Student: The site we're aiming at is awkward: greasy helix side chains lie right beside arginines and an aspartate, with loops around the edge. A binder has to bury oily surface without stranding a charge. The target is a Death-on-curing family protein from Alphaproteobacteria, and the binder is a nanobody, numbered sequentially along its chain.
Target sequence: MTEPFWVSQAGVLRIHDLGLEIGGGAAGLRDAGLLASALARPVNLWAYGETDLFVLAAAYAEGIAGNHPFVDGNKRTGFMTADVFLARHGWLLSPVTDETHADMMVALARGQIDRGQAAAHFRDHAAPVP
Starting nanobody: QVKLQESGGGLVQPGESLTLSCAVSVRLSKPYEVGWYRQAPGKQREMVASIDTDGNTYYLDSVKGRFTVSRDNTKNTVKLQMNSLKPEDTAIYYCNALRFKGFSVKYYWGQGTQVTVSS

Folding the sequences together gives this model.
């Protein structure tokens, strides 16, 4: 299996900045260690045999939203990071035209759904790059 | 919203080099990343190389060590240096920009430039 194109810490910090420009909120990284731990999750899953890109994308979303490394925008940053990861691997999520993606991220952050359910959500809303 | 124009494709022999260039209509700080995809006949487009705003680069395994992506922020251009070309590298090469529209990823594509490596 070809190693995935990972989203780096620098890349996630840029995504966070873009999310603040779009949706507002306070700047700041509360805990760099919590961010590093979140970003290690998909890499570790792959290293131990996980090959499902949607599970890996969900691990980004789960780790960032759940570890809460930023002052604001943790859920949107988690979602946007998963979106970039999938896009790099040929999968485009449907546009955010309603609260469907946001509702999933809230449920994930609250522990109401697990990583596998988030992966199913991403899979259900993805289409191949044309 | 982002226009991309490739140049530099052509016909070469195995082992030769080509440099692809891409003019981008916005400052290179605006897209989340820019880079190159390729598409061989009957196959899906695949990412070949990309470079983000911090200068981190990403490469398809089969081109590592042979291809180099770079950018010139002053000229708003992205380049792909392709060395040690093989027949397997034959494809249409597309310049690509990844940008967020709202919270969603959107891809922008050039028209493509043909690279042919004779067998």
């Amino acid at each position: 299996m070809t190693e995935p194109f990972w989203v780096s810490q620098a890349g996630v910090l840029r995504i966070h900045d873009l999310g603040l420009e779009i949706g507002g909120g306070a700047a700041g990284l509360r805990d760099a260690g919590l961010l590093a731990s979140a970003l290690a999750r998909p890499v570790n899953l792959w290293a131990y045999g996980e090959t499902d890109l949607f599970v890996l994308a969900a691990a980004y979303a789960e780790g960032i939203a759940g570890n809460h490394p930023f002052v604001d925008g943790n859920k949107r940053t988690g979602f946007m990071t998963a979106d970039v990861f999938l896009a790099r691997h040929g999968w485009l999520l449907s546009p955010v035209t309603d609260e469907t993606h946001a509702d999933m991220m809230v449920a994930l952050a609250r522990g109401q759904i697990d990583r596998g359910q988030a992966a199913a959500h991403f899979r259900d809303h993805a289409a191949p790059v044309p | 919203q982002v226009k991309l124009q490739e140049s530099g494709g052509g016909l070469v022999q195995p082992g030769e080099s080509l440099t692809l260039s891409c003019a981008v209509s916005v400052r290179l700080s605006k897209p989340y990343e820019v880079g190159w995809y390729r598409q061989a006949p009957g196959k899906q487009r695949e990412m070949v190389a990309s470079i983000d705003t911090d200068g981190n680069t990403y490469y398809l395994d089969s081109v590592k060590g042979r291809f180099t992506v770079s950018r010139d922020n002053t000229k708003n251009t992205v380049k792909l240096q392709m060395n040690s070309l093989k027949p397997e590298d034959t494809a249409i090469y597309y310049c690509n920009a990844l940008r967020f529209k709202g919270f969603s990823v959107k891809y922008y594509w050039g028209q493509g430039t043909q690279v042919t490596v004779s067998s």

Tutor: One caution first. Structures and outcomes here are computed, not measured: each effect rests on how a structure prediction model scores the interface. Whether any design really binds is unknown.

In the starting model, the binder's Phe100 sits among the target's Ile15, Leu18, Met80 and Val84, while its Glu33 forms a salt bridge with the target's Arg88. Each round is judged against the current lead, which at first is the starting design.

Student: Round 1 is G102L/F103T. The binder's Gly102 only grazes the target's Ile22, while Phe103 lies against Ile22, Arg76 and Met80. Does the pair give better predicted affinity than the current lead has?

Tutor: No, much poorer predicted affinity, so the lead stands. The model finds no placement it trusts, leaving no new contacts to read. Threonine offers less greasy surface than phenylalanine, which may contribute, but the two replacements can't be separated.

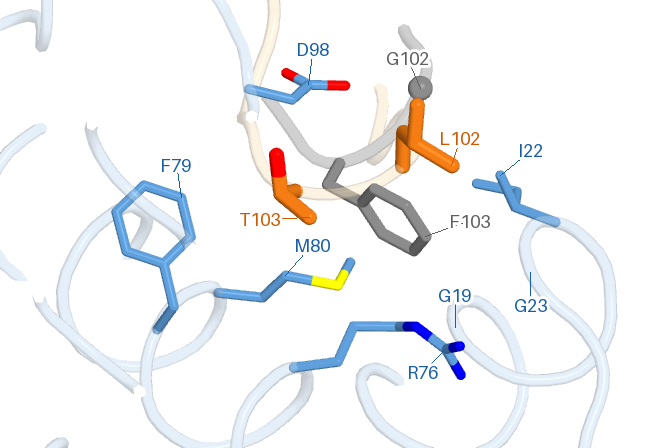
Close-up of G102L and F103T with the target's Ile22, Arg76, Phe79 and Met80 among the residues drawn; old side chains are gray, new ones orange and target residues blue. In every panel, a dashed line is a polar contact in that particular model; the text counts only contacts that most of the models share.

Student: Round 2 is Y58F/F100L. Tyr58 rests on the target's Arg88, and Phe100 fills the greasy patch of Ile15, Leu18, Met80 and Val84. Should this pair be avoided?

Tutor: Yes, predicted binding drops a long way, and the lead is unchanged. Again the model can't settle on a trustworthy placement. Leucine is greasy but lacks an aromatic ring, a possible reason, though Y58F came along with it.

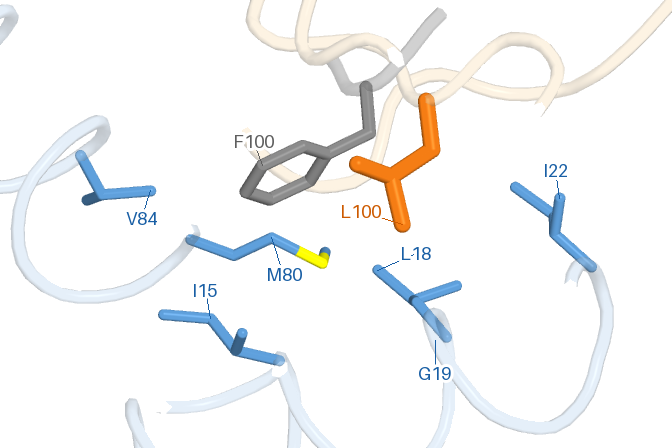
Close-up of F100L with the target's Ile15, Leu18, Ile22, Met80 and Val84 among the residues drawn.

Student: Round 3 is S104L/Y107F. Ser104 makes only passing contact with the target's Asp83. Tyr107 hydrogen-bonds to the backbone of Ala87 and lies against Ala87, Leu92 and Val129. How would these change the predicted interaction?

Tutor: They would strengthen it, by prediction, and both carry forward into a new lead. Leu104 now covers the target's Phe79 and Pro95. Phe107 gives up the hydrogen bond but keeps all three packing partners, and the binder's Met47 also reaches Arg88. Added greasy contact probably helps, though neither replacement is tested alone.

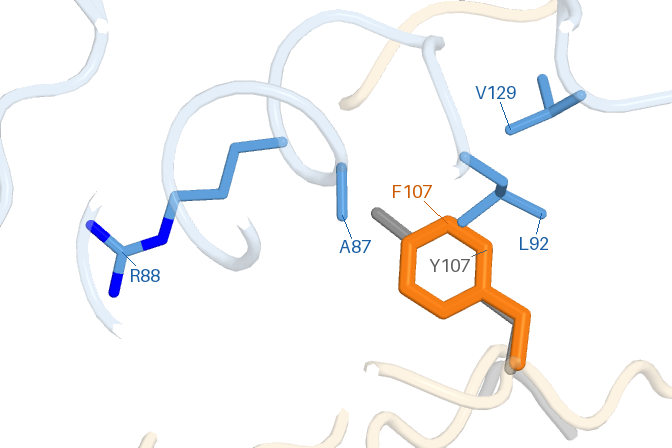
Close-up of Y107F with the target's Ala87, Arg88, Leu92 and Val129.

Student: Round 4 is T53I alone. Thr53 hydrogen-bonds to the target's Arg14. What is its impact on predicted binding strength?

Tutor: Predicted binding strength falls sharply, so Thr53 stays. Ile53 still lies against Arg14, but its side chain cannot hydrogen-bond. Losing that polar partnership is the likeliest reason.

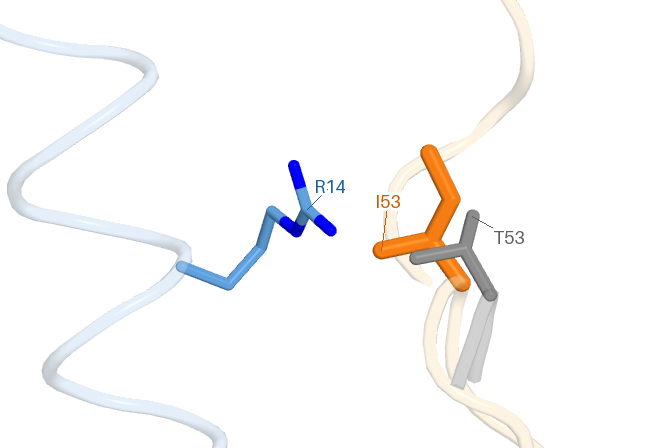
Close-up of T53I with the target's Arg14.

Student: Round 5 is G102I. Gly102 still has only slight contact with Ile22. Is the binder predicted to be worse than the current lead after this replacement?

Tutor: Yes, it is predicted to bind far worse, and the lead keeps its glycine. Ile102 merely brushes the target's Ile22 and Asp98. Ser29 gains a backbone hydrogen bond to Arg14, but Met47 loses Arg88 and Leu60 loses Phe5. Those changes don't fully explain so large a drop; glycine's small size may matter here.

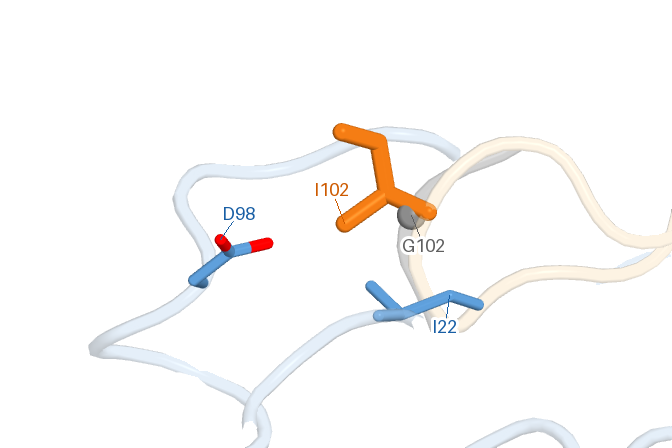
Close-up of G102I with the target's Ile22 and Asp98.

Student: Round 6 is Y58K/F103Y/V105S. Tyr58 rests on Arg88; Phe103 on Ile22, Arg76 and Met80. Val105 makes a backbone hydrogen bond to Asp83 and touches Asp83, Val84 and Ala87. Does the trio give better predicted affinity than the lead's?

Tutor: No, far poorer predicted affinity, and none is kept. Lys58 moves to Phe5 and hydrogen-bonds to the backbone of Trp6. Tyr103 keeps its neighbors and adds Phe79. Ser105 keeps the backbone bond and adds another hydrogen bond to Asp83, but loses the packing. Trading the aromatic ring at 58 for a charged chain is one suspect, but the trio hides the culprit.

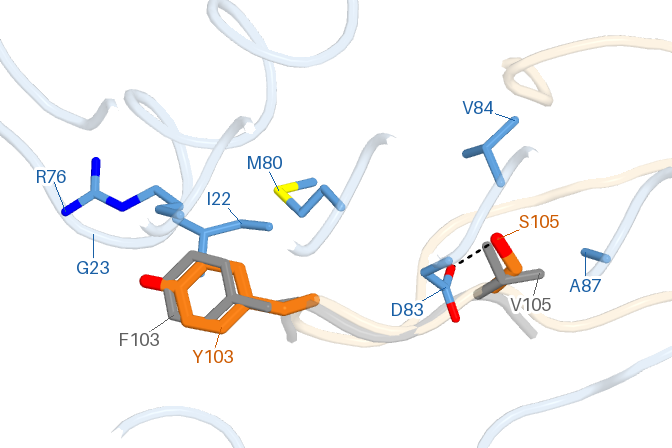
Close-up of F103Y and V105S with the target's Ile22, Arg76, Met80, Asp83, Val84 and Ala87 among the residues drawn.

Student: Round 7 is D54T. Asp54 has no lasting contact with the target. Should this replacement be avoided?

Tutor: No, it is predicted to boost binding, and Thr54 joins the current lead. It settles against the target's Ala10. Nearby, Asn56 gains a hydrogen bond to Ser8 and Tyr58 adds Phe5, while Met47 gives up Arg88 and Leu60 gives up Phe5. A likely reason is that an unpaired charge makes way for a small, neutral side chain that finds a neighbor.

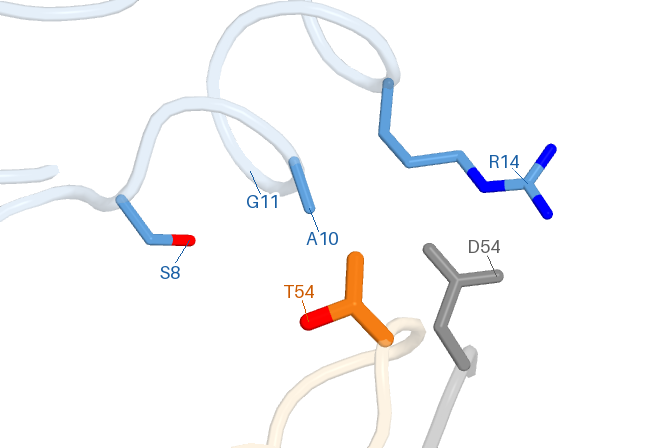
Close-up of D54T with the target's Ser8, Ala10, Gly11 and Arg14.

Student: Round 8 is Y32H/T53S/F107P. Tyr32 hydrogen-bonds to the backbone of Gly11 and lies over Gly11, Arg14, Ile15 and Val84. Thr53 now just skims Arg14, and Phe107 covers Ala87, Leu92 and Val129. How would the trio change the predicted interaction?

Tutor: It would weaken it, according to the model, so the lead is unchanged. His32 loses the hydrogen bond and Arg14, Ser53 still skims Arg14, and Pro107 keeps only Leu92. Leu98 gains Ala87, but Val105 loses Val84 and Ala87, and Tyr58 loses Phe5. The smaller greasy surface at 107 may contribute; the trio doesn't isolate it.

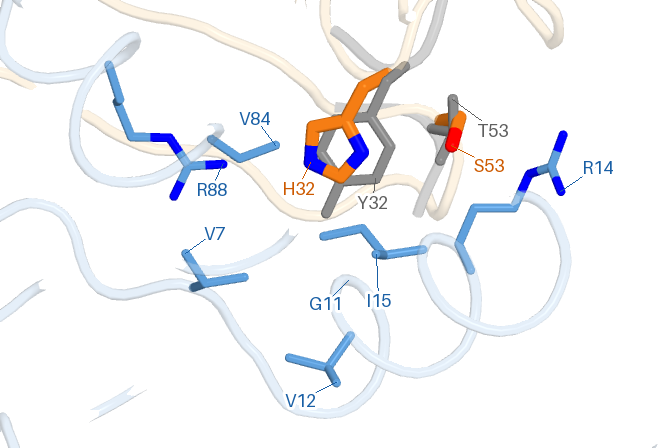
Close-up of Y32H and T53S with the target's Gly11, Arg14, Ile15, Val84 and Arg88 among the residues drawn.

Student: Round 9 is Y58E/F100T/V105F. Tyr58 touches Phe5 and Arg88, Phe100 holds the greasy patch, and Val105 has its backbone bond to Asp83 plus Asp83, Val84 and Ala87 as neighbors. What is the impact on predicted binding strength?

Tutor: Predicted binding strength decreases greatly, and all three are dropped. Glu58 has only fleeting contacts, and Thr100 reaches just Ile22. Phe105 keeps the backbone bond and spreads over Ile15, Leu18, Met80, Asp83 and Val84. Even so, it doesn't rescue the design, perhaps because rings are lost at both 58 and 100.

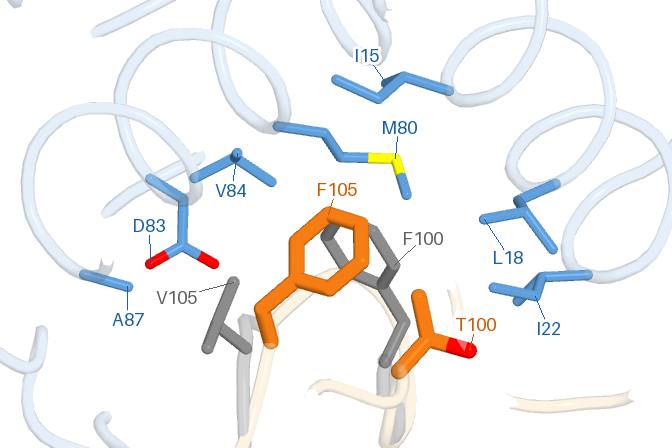
Close-up of F100T and V105F with the target's Ile15, Leu18, Ile22, Met80, Asp83, Val84 and Ala87.

Student: Round 10 is F103G, removing the ring that sits on Ile22, Arg76 and Met80. Is the binder predicted to be worse than the current lead?

Tutor: No, it is predicted to bind about the same, and the lead keeps Phe103. Gly103 retains only light touches to Ile22, Phe79, Met80 and Asp83, and Tyr58 loses Phe5. The ring's packing apparently adds little overall, despite looking substantial.

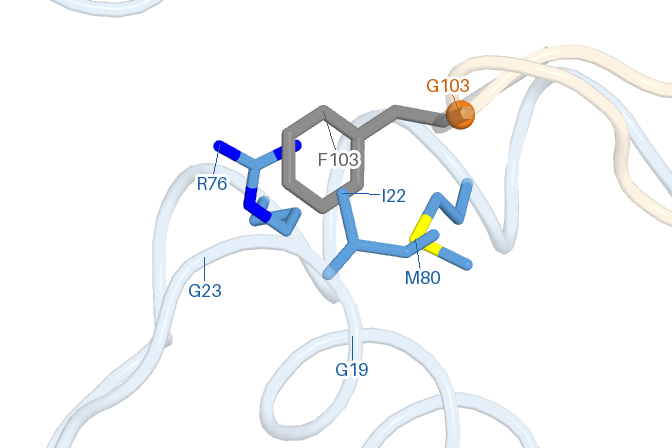
Close-up of F103G with the target's Ile22, Arg76 and Met80 among the residues drawn.

Student: Round 11 is Y32F/D52R/T53A. Tyr32 has its bond to Gly11's backbone and its packing on Gly11, Arg14, Ile15 and Val84. Asp52 is only lightly in contact with Arg88, as is Thr53 with Arg14. Does this trio give better predicted affinity than the lead's?

Tutor: No, much poorer predicted affinity, and the lead stands. The whole binder shifts. Arg52 pairs with the target's Asp17 and lies on Leu18, Phe32 barely meets Leu18, and Ala53 has no steady partner. Glu33 swaps Arg88 for Arg14, while Met47 and Thr54 lose their packing. Reversing the charge at 52 plausibly favors the new placement, but three replacements are mixed.

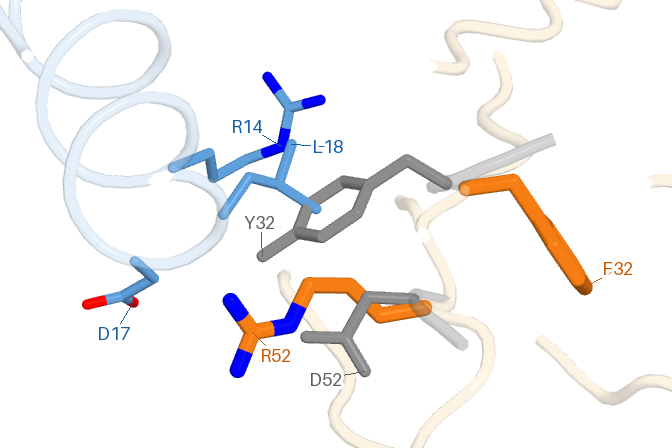
Close-up of Y32F and D52R, the old binder laid onto the new pose, with the target's Arg14, Asp17 and Leu18.

Student: Round 12 is Y32F/V105N. It tests the same ring without its hydroxyl, while Val105 gives up a side chain that touches Asp83, Val84 and Ala87. Should the pair be avoided?

Tutor: Not necessarily; it is predicted to be neutral, and neither is carried forward. Phe32 keeps all of Tyr32's packing without the hydrogen bond. Asn105 keeps the backbone bond to Asp83 and adds a second hydrogen bond to it, in place of the packing. Leu98 gains Ala87 and Phe103 gains Phe79. Keeping the aromatic ring at 32 may be what matters, though one change could be masking the other.

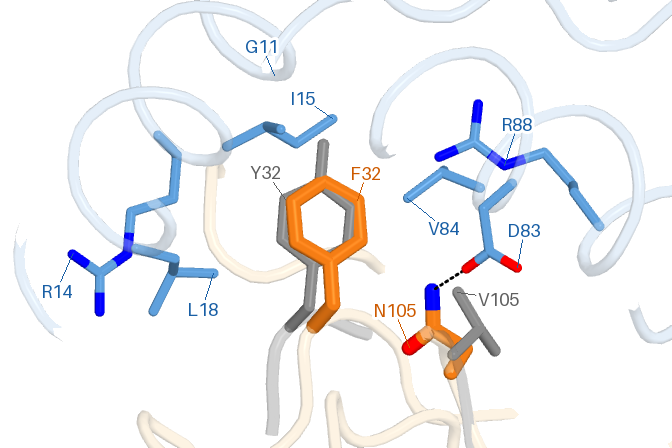
Close-up of Y32F and V105N with the target's Gly11, Arg14, Ile15, Asp83 and Val84 among the residues drawn.

Student: Round 13 is Y58D/F100L/G102I. Tyr58 touches Phe5 and Arg88, Phe100 sits in the greasy patch, and Gly102 grazes Ile22. How would the trio change the predicted interaction?

Tutor: It would weaken it severely, by prediction, so the lead remains. Asp58 gains a salt bridge with Arg88 and keeps Phe5, Leu100 loses only Val84, and Ile102 now lies on Ile22 and Arg76. Yet Tyr32 loses Val84, Thr54 loses Ala10 and Phe103 loses Ile22. The contact list looks respectable and doesn't account for so large a fall; the loss of two aromatic rings is a possible factor.

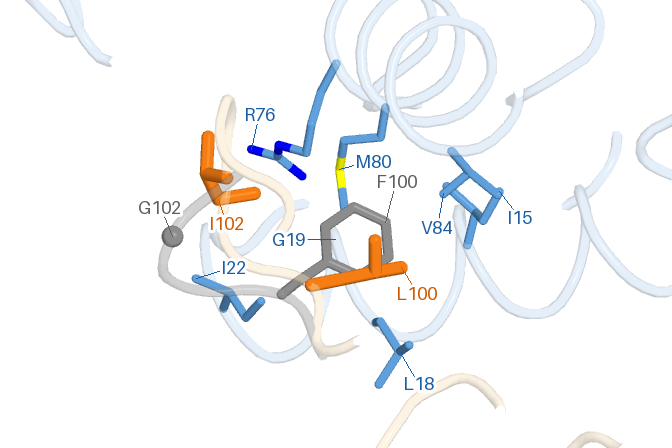
Close-up of F100L and G102I with the target's Ile15, Leu18, Ile22, Arg76, Met80 and Val84 among the residues drawn.

Student: Round 14 is F100W, a larger ring facing Ile15, Leu18, Met80 and Val84. What is its impact on predicted binding strength?

Tutor: Predicted binding strength decreases, so Phe100 stays. Trp100 keeps all four neighbors and even adds a hydrogen bond to Asp83. The contacts don't explain the loss; perhaps tryptophan is simply too large for the space.

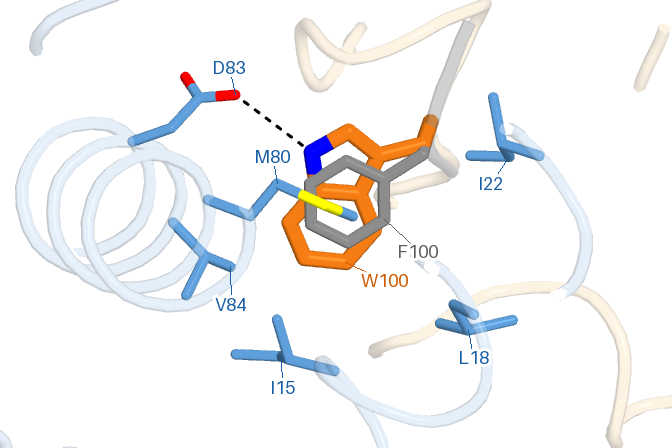
Close-up of F100W with the target's Ile15, Leu18, Met80, Asp83 and Val84 among the residues drawn.

Student: Round 15 is F103K/V105R. Phe103 lies on Ile22, Arg76 and Met80; Val105 has its backbone bond to Asp83 and packs beside Val84 and Ala87. Is the binder predicted to be worse than the current lead?

Tutor: Yes, it is predicted to bind far worse, and the lead is unchanged. The model offers no reliable placement, so no new contacts can be read. Bringing two positive charges to a largely greasy surface is a plausible problem, but the pair isn't separated.

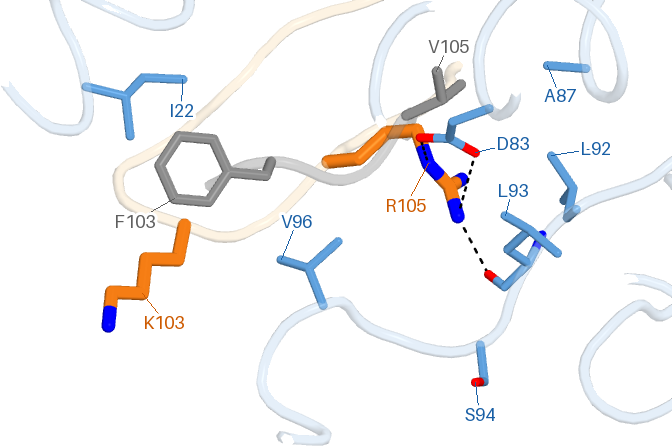
Close-up of F103K and V105R with the target's Ile22, Asp83, Ala87 and Leu92 among the residues drawn.

Student: Round 16 is Y32N. Tyr32 still has its bond to Gly11's backbone and its packing on Gly11, Arg14, Ile15 and Val84. Does asparagine give better predicted affinity than the lead's?

Tutor: No, poorer predicted affinity, and Tyr32 stays. Asn32 makes only faint contact with Ile15, Val84 and Arg88. Ser29 and Asp61 gain hydrogen bonds to Arg14 and Thr2, and Leu98 gains Ala87, but Val105 loses Val84 and Ala87. A small polar side chain probably can't replace the ring.

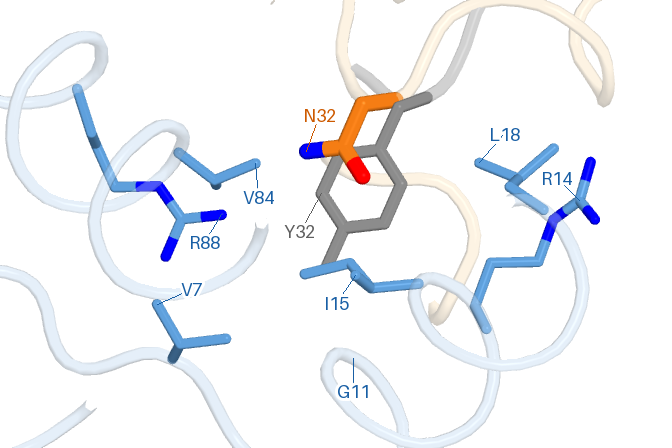
Close-up of Y32N with the target's Gly11, Arg14, Ile15, Val84 and Arg88 among the residues drawn.

Student: Round 17 is P31I/L98M/F103G. Pro31 has no steady partner, Leu98 just brushes Ala87, and Phe103 lies on Ile22, Arg76 and Met80. Should this trio be avoided?

Tutor: No, it is predicted to boost binding, and all three enter the lead. Met98 now packs against Val84 and Ala87, Ile31 still has no steady partner, and Gly103 keeps only light contacts. Met98's greasy contact may help, but F103G alone was neutral, and P31I and L98M are never separated.

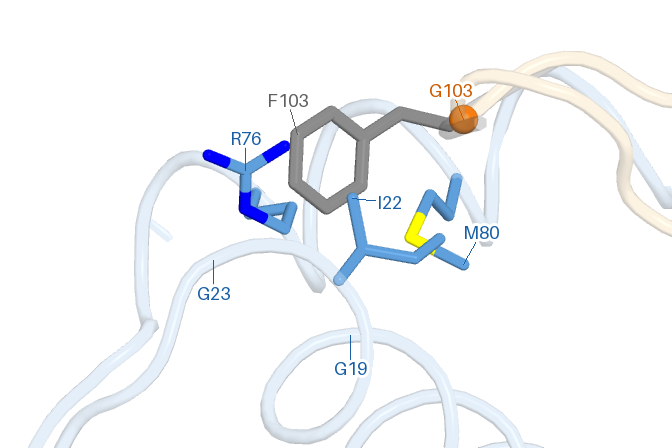
Close-up of F103G with the target's Ile22, Arg76 and Met80 among the residues drawn.

Student: So which design comes out on top?

Tutor: This one, carrying P31I, D54T, L98M, F103G, S104L and Y107F. It is predicted to be far better than the start, with a confidently modelled interface.
Final nanobody: QVKLQESGGGLVQPGESLTLSCAVSVRLSKIYEVGWYRQAPGKQREMVASIDTTGNTYYLDSVKGRFTVSRDNTKNTVKLQMNSLKPEDTAIYYCNAMRFKGGLVKFYWGQGTQVTVSS

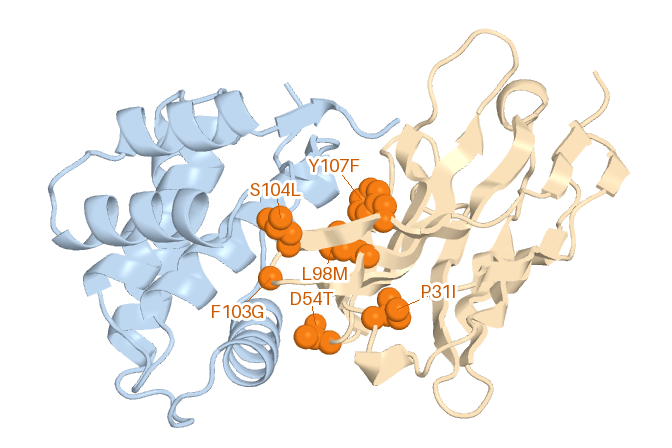
The whole final complex, target pale blue and binder pale orange, with the side chains that differ from the start as orange spheres.

Student: What does this target want from a binder?

Tutor: The predictions favor an aromatic core with a few well-placed polar contacts. At 100, keep phenylalanine against Ile15, Leu18, Met80 and Val84: tryptophan alone is worse, and leucine and threonine appear only in losing combinations. At 32, keep an aromatic ring: asparagine alone is worse, while phenylalanine is tolerated alongside V105N. Tyrosine at 58 looks worth keeping, though its replacements were never tested alone.

Around that core, leucine at 104 and phenylalanine at 107 are favored as a pair. Methionine at 98 is promising but unproven by itself. Position 103 can be glycine, so a visible contact isn't always a valuable one.

For the polar contacts, keep threonine at 53 near Arg14, and prefer threonine to aspartate at 54. Glu33 pairs with Arg88 in the final model, as does Asp52; Glu33 was never varied, and D52R was tried only in a losing trio. At 105, the backbone bond to Asp83 survives several side chains, and valine remains a sound choice.

What to avoid? Isoleucine at 102, where glycine is clearly favored, and isoleucine at 53. Be wary too of positive charges at 103 and 105, with the caveat that they were tested only together.